The target, a 4-oxalocrotonate tautomerase domain-containing protein from a Candidatus Kaiserbacteria bacterium (possibly one domain of it): MPTVLLQYQDRKDVGMRALLNTLAENLPRIIAEQMNIPGHELHDGGVSEKEIIYDAQPYSQYARNTNGLQITVRAHRFEERLARINEMTDAIKEGVVESLRGIEQPFKIAVEVDLVDMGYTTT

The binder, a nanobody, as it stood at the start: QVQLQESGGGLVQPGGSLRLSCAASGFTFSRSFMRWYRQAPGEEREFVAFITSSGSITNYADSVKGRFTISRDNGKNTLYLQMNSLKPEDTAVYFCVASLGPDKYSWGQGTQVTVSS

A model of the two together, with the target as the first chain:
Amino acid sequence: MPTVLLQYQDRKDVGMRALLNTLAENLPRIIAEQMNIPGHELHDGGVSEKEIIYDAQPYSQYARNTNGLQITVRAHRFEERLARINEMTDAIKEGVVESLRGIEQPFKIAVEVDLVDMGYTTT
Amino acid sequence: QVQLQESGGGLVQPGGSLRLSCAASGFTFSRSFMRWYRQAPGEEREFVAFITSSGSITNYADSVKGRFTISRDNGKNTLYLQMNSLKPEDTAVYFCVASLGPDKYSWGQGTQVTVSS
């Protein structure tokens, strides 16, 4: 299952509630459509937006040298995903930029996609 | 070779409607974010609408919200723009734009839309 963490600079001069609500709505959709491998089963290369584990956390008071918005996506490696990693990473960034159209904000936006071999199980 | 071919432009009276199409080939259309831009004579190109690869998210310039609808048919590799309640200020050449990766955009040749009373 892809996991997504948004880390952000919490700024009083930005409409953070609207920004965070918009990204919580849109990021799982964007990531699912980019990560899904057509013809694969869910949980085995197939992804819907409800399969995305998403959270958003402000940086601590001890953070240094941060981007304004940092999106980290961790997902299982498939050759189909790896072959598109740069395109996928850019599409996620573009989706964030477009989602925030109309919200005034000064953030540098960074996206990192980590494709890993992992075990995963639940109850 | 990436190709984007717009069609459906023409002359229409104010309040009228047009539907633009953009036929795409030479890339994986179903993975690409797509946009419409427009350019009036003597003006810079202006963002009109945006759609994600599945169509799950759309966005519009304020000047066209509620009047224009972007859509796509990934089975036909075609992007659409439904333009309703057209105004003279919508007169422009409309361009289909594909995002192909970091700093990689492809533009169509454009189709003319003229709204005149």

Nanobody residues are numbered sequentially along the chain shown. Every structure here is a model, and every reported effect rests on an interface score computed by a structure prediction model, not on a measurement.

The site lies mostly on the target's helices, with R101 contributed by a loop. It is rich in acid: E33, E87, D90, E94 and E98 all belong to it. Among them sit the basic residues R29, R84 and R101, the nonpolar I30 and A91, and the polar N26 and Q34.

In the starting model, all three binding loops of the nanobody took part. In CDR1, R31 hydrogen-bonded to the backbone of the target's E33 and N36 and packed on R84, despite the like charge there. F33 lay against A91 and E94, and R35 formed salt bridges with E94 and E98. In CDR2, F50 packed on E98, I57 covered N26, R29 and I30, and T52, S53, S54 and S56 all hydrogen-bonded to E33. N59 reached the backbone of E98 and packed on R101, as did F47 from the framework. In CDR3, S99 and Y105 hydrogen-bonded to E94, while P102 rested on D90. This design was the first template.

The first step tested the mutation I57R. I57, in CDR2, packed its nonpolar side chain on the target's N26, R29 and I30, and arginine put a long, positively charged chain in its place. The variant was far inferior by the score, and the template stayed as it was. The model no longer settled on a placement for the nanobody, so no new contacts can be read. A likely reason is that a positive charge was poorly suited to a spot beside R29 and the nonpolar I30.

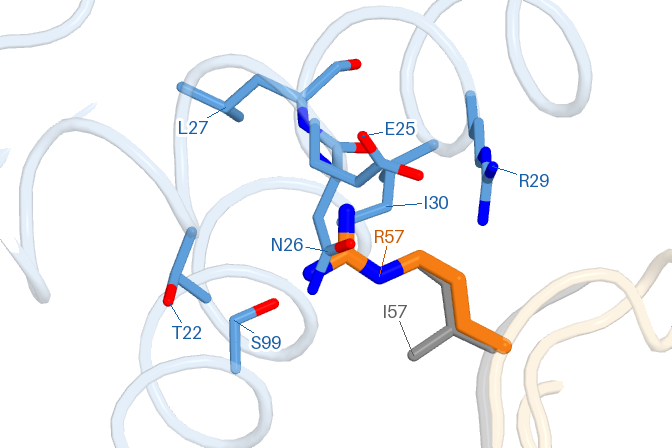
I57R, laid onto the template's pose, with the old side chain in gray, the new one in orange and the target's T22, E25, N26, L27, R29, I30 and S99 in blue. Here and below, any dashes link polar atoms that lie close in one sampled model; only those that persist from model to model count as bonds in the text.

The next step, F50R, also exchanged a nonpolar CDR2 residue for arginine. F50 packed on the target's E98, an acid that could in principle attract a positive charge. The mutation was predicted to weaken binding severely, and the template was kept. Again the model gave no reliable pose. The nearby acid evidently did not make up for the lost aromatic ring, perhaps because the ring's bulk and nonpolar surface mattered more here than charge.

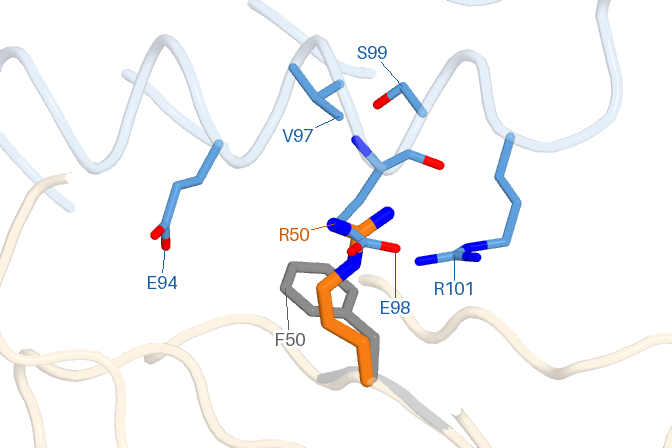
F50R, laid onto the template's pose, with the target's E94, V97, E98, S99 and R101.

Attention then moved to CDR1 with R35S. R35 held salt bridges with the target's E94 and E98, and serine is short and uncharged. The modelled interface deteriorated sharply, leaving the template unchanged, and the nanobody's position became uncertain. The probable cause is the loss of the positive charge that had faced two acids, which serine could not replace.

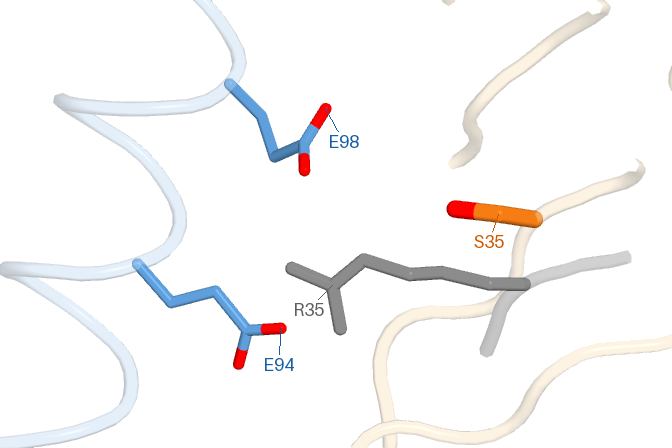
R35S beside the target's E94 and E98.

Three mutations came together in the following step: F33W, F50M and S99L. F33 packed on the target's A91 and E94, F50 packed on E98, and S99 in CDR3 hydrogen-bonded to E94. Tryptophan enlarged the aromatic group, methionine replaced a ring with a flexible nonpolar chain, and leucine exchanged a hydroxyl for a nonpolar side chain. The combination was far inferior by the score and was not carried forward. With no dependable pose, the contacts could not show which mutation did the harm. One plausible contribution is S99L, since leucine cannot form the side-chain hydrogen bond to E94.

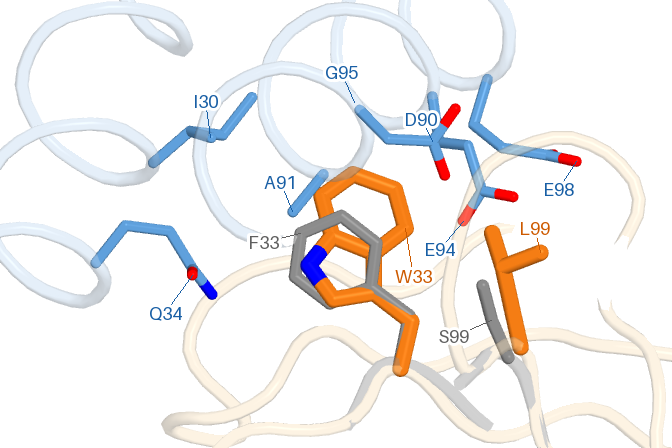
F33W and S99L, laid onto the template's pose, with the target's I30, Q34, D90, A91, E94, G95 and E98.

R31E, T52F and P102F were tried next as a set. R31 reached the backbone of the target's E33 and N36 and packed on R84; T52 hydrogen-bonded to E33; P102 packed on D90. The set reversed the charge at 31 and placed aromatic rings at 52 and 102. It was predicted to weaken binding, plainly but not drastically, so the template held. This time the pose survived. E31 made no steady contact with the target, while F52 packed on I30, E33 and G95, and F102 on D90 and K93. Nearby, S53 lost its side-chain hydrogen bonds to E33 and Q34, and S54 lost its backbone bond to E33. The added packing apparently did not repay the lost polar contacts, though the three mutations cannot be judged separately.

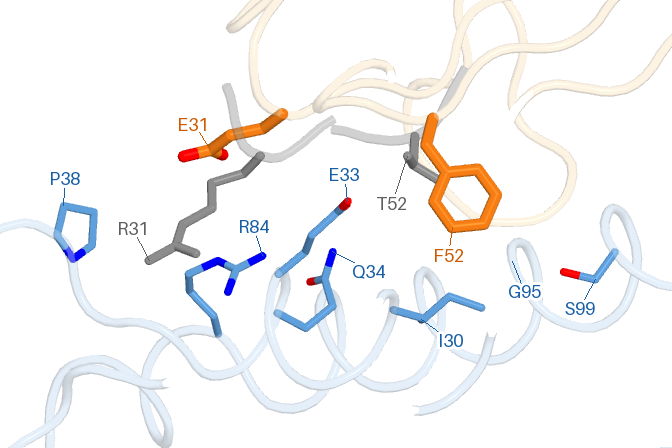
R31E and T52F with the target's I30, E33, Q34, P38, R84, G95 and S99.

The next step joined S54V in CDR2 to S99N and L100R in CDR3. S54 bonded to the target's E33 through both its backbone and its side chain and also packed on it. S99 hydrogen-bonded to E94, and L100 made only slight contact with E87. The modelled interface improved, and all three mutations entered the template. V54 gave up the side-chain hydrogen bond but kept the backbone bond and the packing on E33. N99 now bonded to D90 instead of E94, R100 still only grazed E87, and S56 gained a backbone hydrogen bond to E33. Valine may have suited position 54 because the backbone there could still hold E33 without the hydroxyl, but the gain belongs to the set.

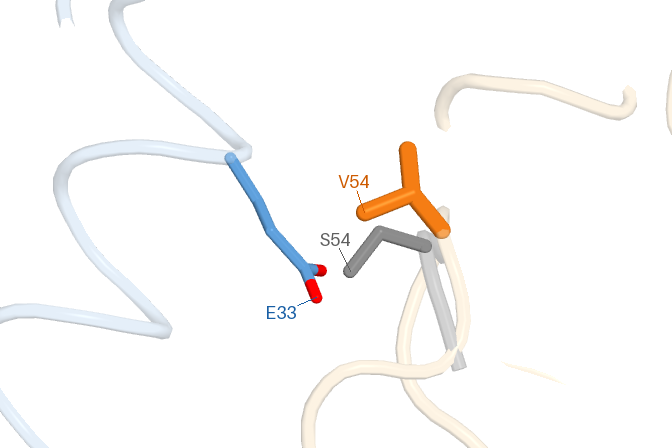
S54V beside the target's E33.

With that template, position 57 was revisited with I57K. The isoleucine still packed on the target's N26, R29 and I30; lysine is also long and positively charged, but differs from arginine in its end group. The result was again far inferior by the score, and the mutation was dropped. No trustworthy pose emerged. As with arginine, the likely problem was a positive charge near R29 where a nonpolar side chain had been.

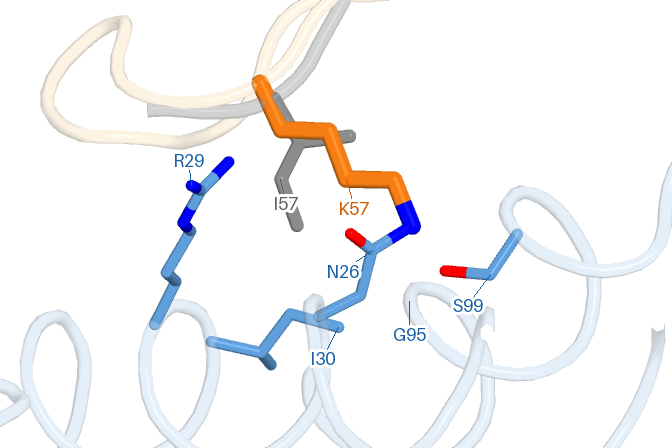
I57K, laid onto the template's pose, with the target's N26, R29, I30, G95 and S99.

R31Q and S56Y followed as a pair. R31 bonded through its side chain to the backbone of the target's E33 and N36, bonded through its own backbone to Q34, and packed on R84. S56 packed on R29 and E33 and bonded to E33 through both backbone and side chain. Glutamine kept a polar group at 31 without the charge, and tyrosine brought a large ring to 56. The pair was predicted to weaken binding, and the template stood. Q31 retained only its packing on R84. Y56 kept the packing and its backbone bond but lost the side-chain bond to E33. Fewer hydrogen bonds probably contributed, without showing which mutation cost more.

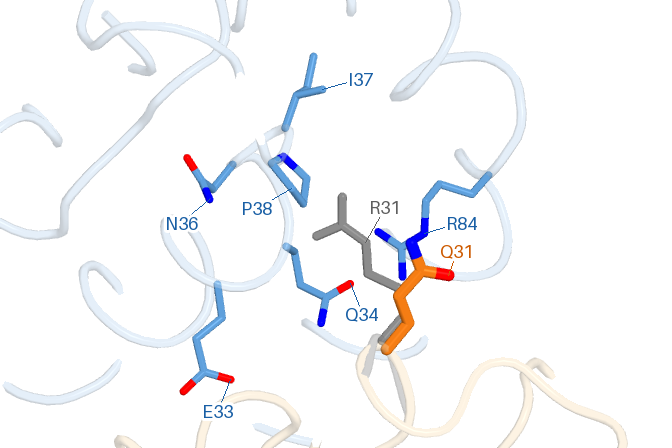
R31Q with the target's E33, Q34, N36, I37, P38 and R84.

Another pair was I57V with R100L. I57 packed on the target's N26, R29 and I30, and valine is a slightly smaller side chain of the same nonpolar, branched kind. R100 barely reached E87, and leucine restored the residue present at the start. The pair was superior by the score and became part of the template. V57 packed on the same three residues, L100 had no steady contact, and P102 lost its packing on N86. The contacts listed do not explain the gain; they show only that valine could fill the role of isoleucine.

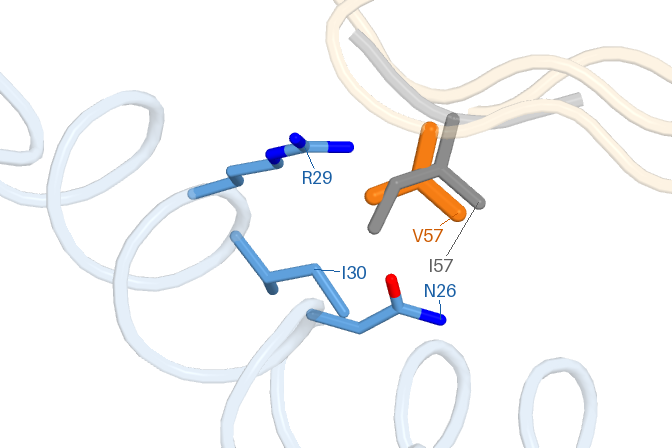
I57V with the target's N26, R29 and I30.

Then came S56D together with V57I. S56 packed on the target's R29 and E33 and made its two kinds of hydrogen bond to E33, while V57 covered N26, R29 and I30. Aspartate introduced a negative charge, and isoleucine returned to position 57. The modelled interface deteriorated greatly, and both mutations were set aside. No firm pose was left to inspect. Since isoleucine had occupied 57 in earlier confident models, D56 is the likelier culprit, perhaps through repulsion from E33, but the pair was not separated.

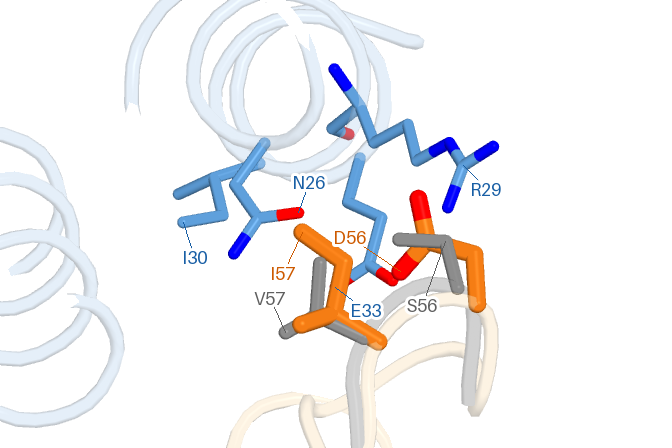
V57I and S56D, laid onto the template's pose, with the target's N26, R29, I30 and E33.

R31I, F33H and F50Y were next. R31 bonded to the backbone of the target's E33 and N36 and packed on R84; F33 packed on A91 and E94; F50 packed on E98. The set removed a charge, exchanged a phenyl ring for a smaller polar one, and added a hydroxyl to another ring. Binding was predicted to be much weaker, so the template remained. The nanobody's placement was lost. Isoleucine could not reproduce the arginine's side-chain hydrogen bonds, which may be part of the reason, but the three effects remain entangled.

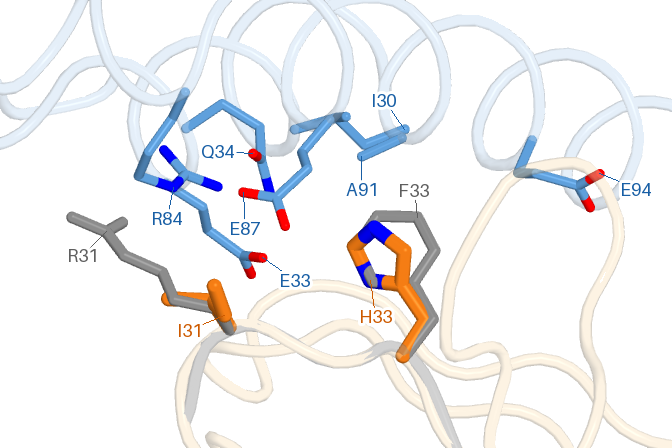
F33H and R31I, laid onto the template's pose, with the target's I30, E33, Q34, R84, E87, A91 and E94.

F33H returned in a different group, with R31P and S56H. The old residues had the roles already described: R31 at the backbone of the target's E33 and N36 and on R84, F33 on A91 and E94, and S56 on R29 and E33. The group was inferior by the score, though not drastically, and was not adopted. A confident pose remained. P31 kept only a backbone bond to Q34. H33 bonded to the backbone of A91 and packed on it, but no longer packed on E94. H56 preserved the contacts of S56, and S53 gained a bond to Q34. The loss of arginine's charged, hydrogen-bonding side chain is a reasonable partial explanation.

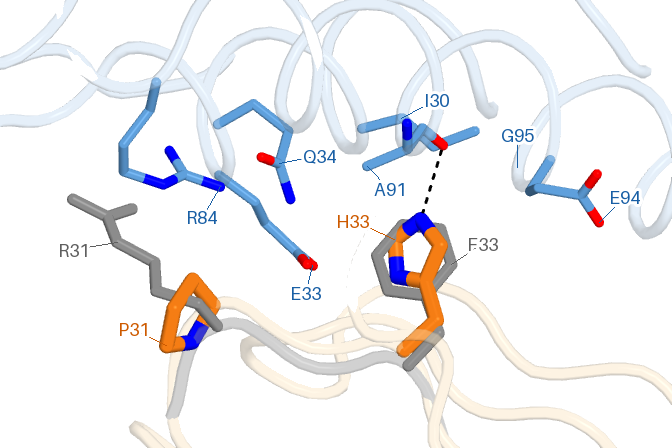
F33H and R31P with the target's I30, E33, Q34, R84, A91, E94 and G95.

The following step paired S53T in CDR2 with Y105Q in CDR3. S53 bonded to the target's E33 through backbone and side chain, and threonine keeps the hydroxyl while adding a methyl group. Y105 hydrogen-bonded to E94, and glutamine offered a polar side chain without the ring. The modelled interface improved, and the pair joined the template. T53 kept both bonds to E33, whereas Q105 made no steady contact. N59 gained a hydrogen bond to E98; R31 lost its bond to the backbone of E33, and R35 its packing on E98. With gains and losses mixed, the contacts do not settle why the pair did better.

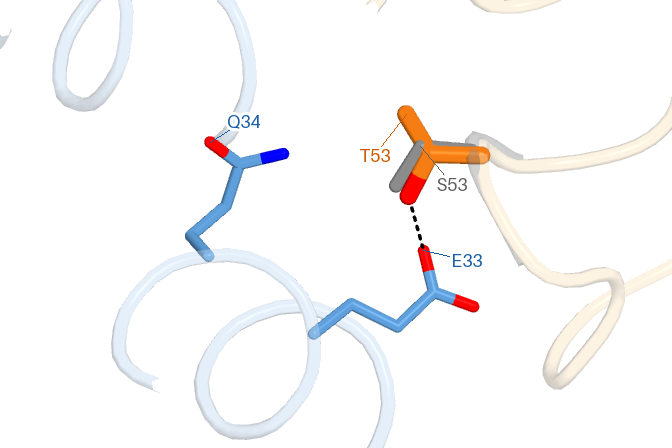
S53T with the target's E33 and Q34.

T52S and G55R were then combined. T52 hydrogen-bonded to the target's E33, and G55 only brushed against the same residue. Serine kept the hydroxyl but removed a methyl group, while arginine gave position 55 a long, charged side chain. The combination was far inferior by the score, and the template was retained. The predicted pose was no longer reliable. The large increase in size at 55 may have disturbed a tightly packed loop, but the role of T52S is unknown.

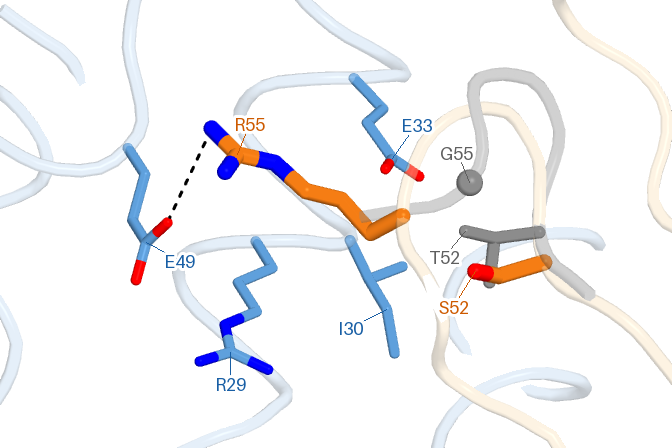
G55R and T52S with the target's R29, I30, E33 and E49.

F33R and F50S changed both aromatic residues at once. F33 packed on the target's A91 and E94, and F50 on E98. Arginine brought a positive charge near acids, and serine brought a small polar group. The pair was predicted to weaken binding severely and was rejected. Once more the model found no dependable pose. The joint loss of two aromatic surfaces is a likely reason, even with an acid close to R33.

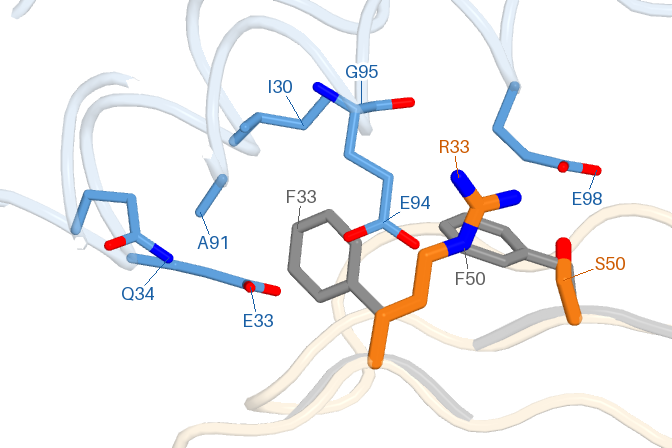
F33R and F50S, laid onto the template's pose, with the target's I30, E33, Q34, A91, E94, G95 and E98.

N99S was tested alone. In the current template N99 hydrogen-bonded to the target's E94 and packed on it; serine is smaller, still polar, and was the residue at this position in the starting design. The mutation was superior by the score and was accepted. S99 kept the hydrogen bond to E94 without the packing. The smaller side chain may simply have fitted better, though the contacts themselves show no added interaction.

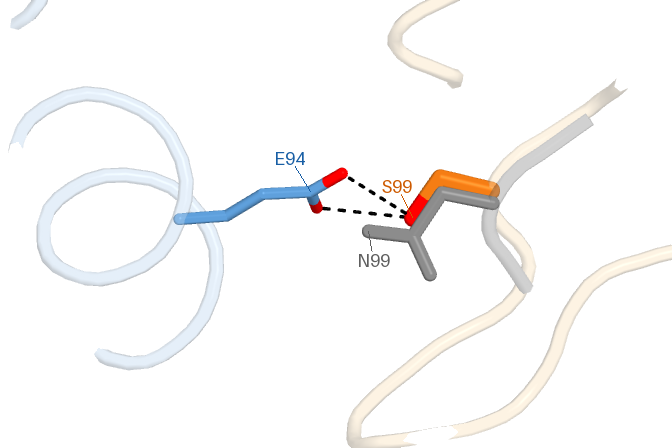
N99S beside the target's E94.

That template was the overall best, predicted to bind far more strongly than the starting design. It differs from the start by S53T, S54V, I57V and Y105Q, since positions 99 and 100 returned to their original residues: QVQLQESGGGLVQPGGSLRLSCAASGFTFSRSFMRWYRQAPGEEREFVAFITTVGSVTNYADSVKGRFTISRDNGKNTLYLQMNSLKPEDTAVYFCVASLGPDKQSWGQGTQVTVSS

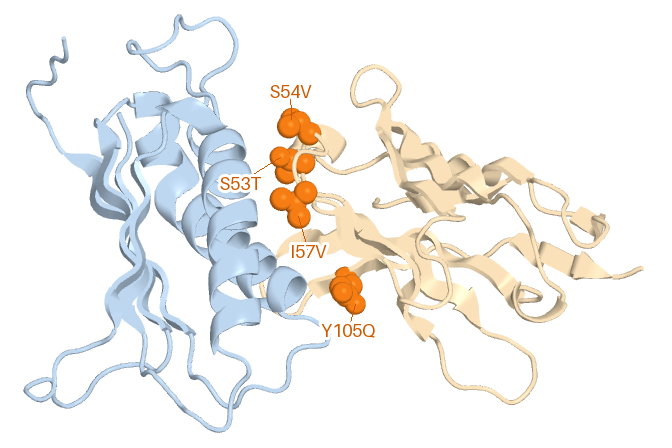
The whole final complex, with the target in pale blue, the nanobody in pale orange and the side chains that differ from the start as orange spheres.

In this model, R31 packs on the target's R84 and forms a salt bridge with E87, while R35 pairs with E94 and E98. The predictions favor arginine at both positions. The case for R35 rests on a mutation tested alone; every replacement of R31 fared worse, but always in company. Phenylalanine is favored at 50, where arginine failed alone, and at 33, where tryptophan, histidine and arginine appeared only in losing groups.

Around the target's E33, the predictions favor a compact CDR2 that can hydrogen-bond: T52, T53, V54 and S56. Threonine at 53 and valine at 54 each arrived in improving groups, so their separate worth is unproven. Acid at 56 and a bulky, charged side chain at 55 are best avoided, with the same caution about shared blame. Position 57 needs a nonpolar, branched side chain against N26, R29 and I30. Valine and isoleucine both served there, while lysine and arginine each failed alone.

In CDR3, a small polar residue at 99 suits E94, and serine beat asparagine directly. P102 is worth keeping on D90, though its only replacement was tested in a group. Position 105 seems able to give up its contact with E94, and position 100 remains unsettled, having changed in both directions within improving groups. Overall, this target appears to want positive charge aimed at E87, E94 and E98, aromatic rings at 33 and 50, and small hydrogen-bonding groups at E33, with no positive charge placed against R29 and I30.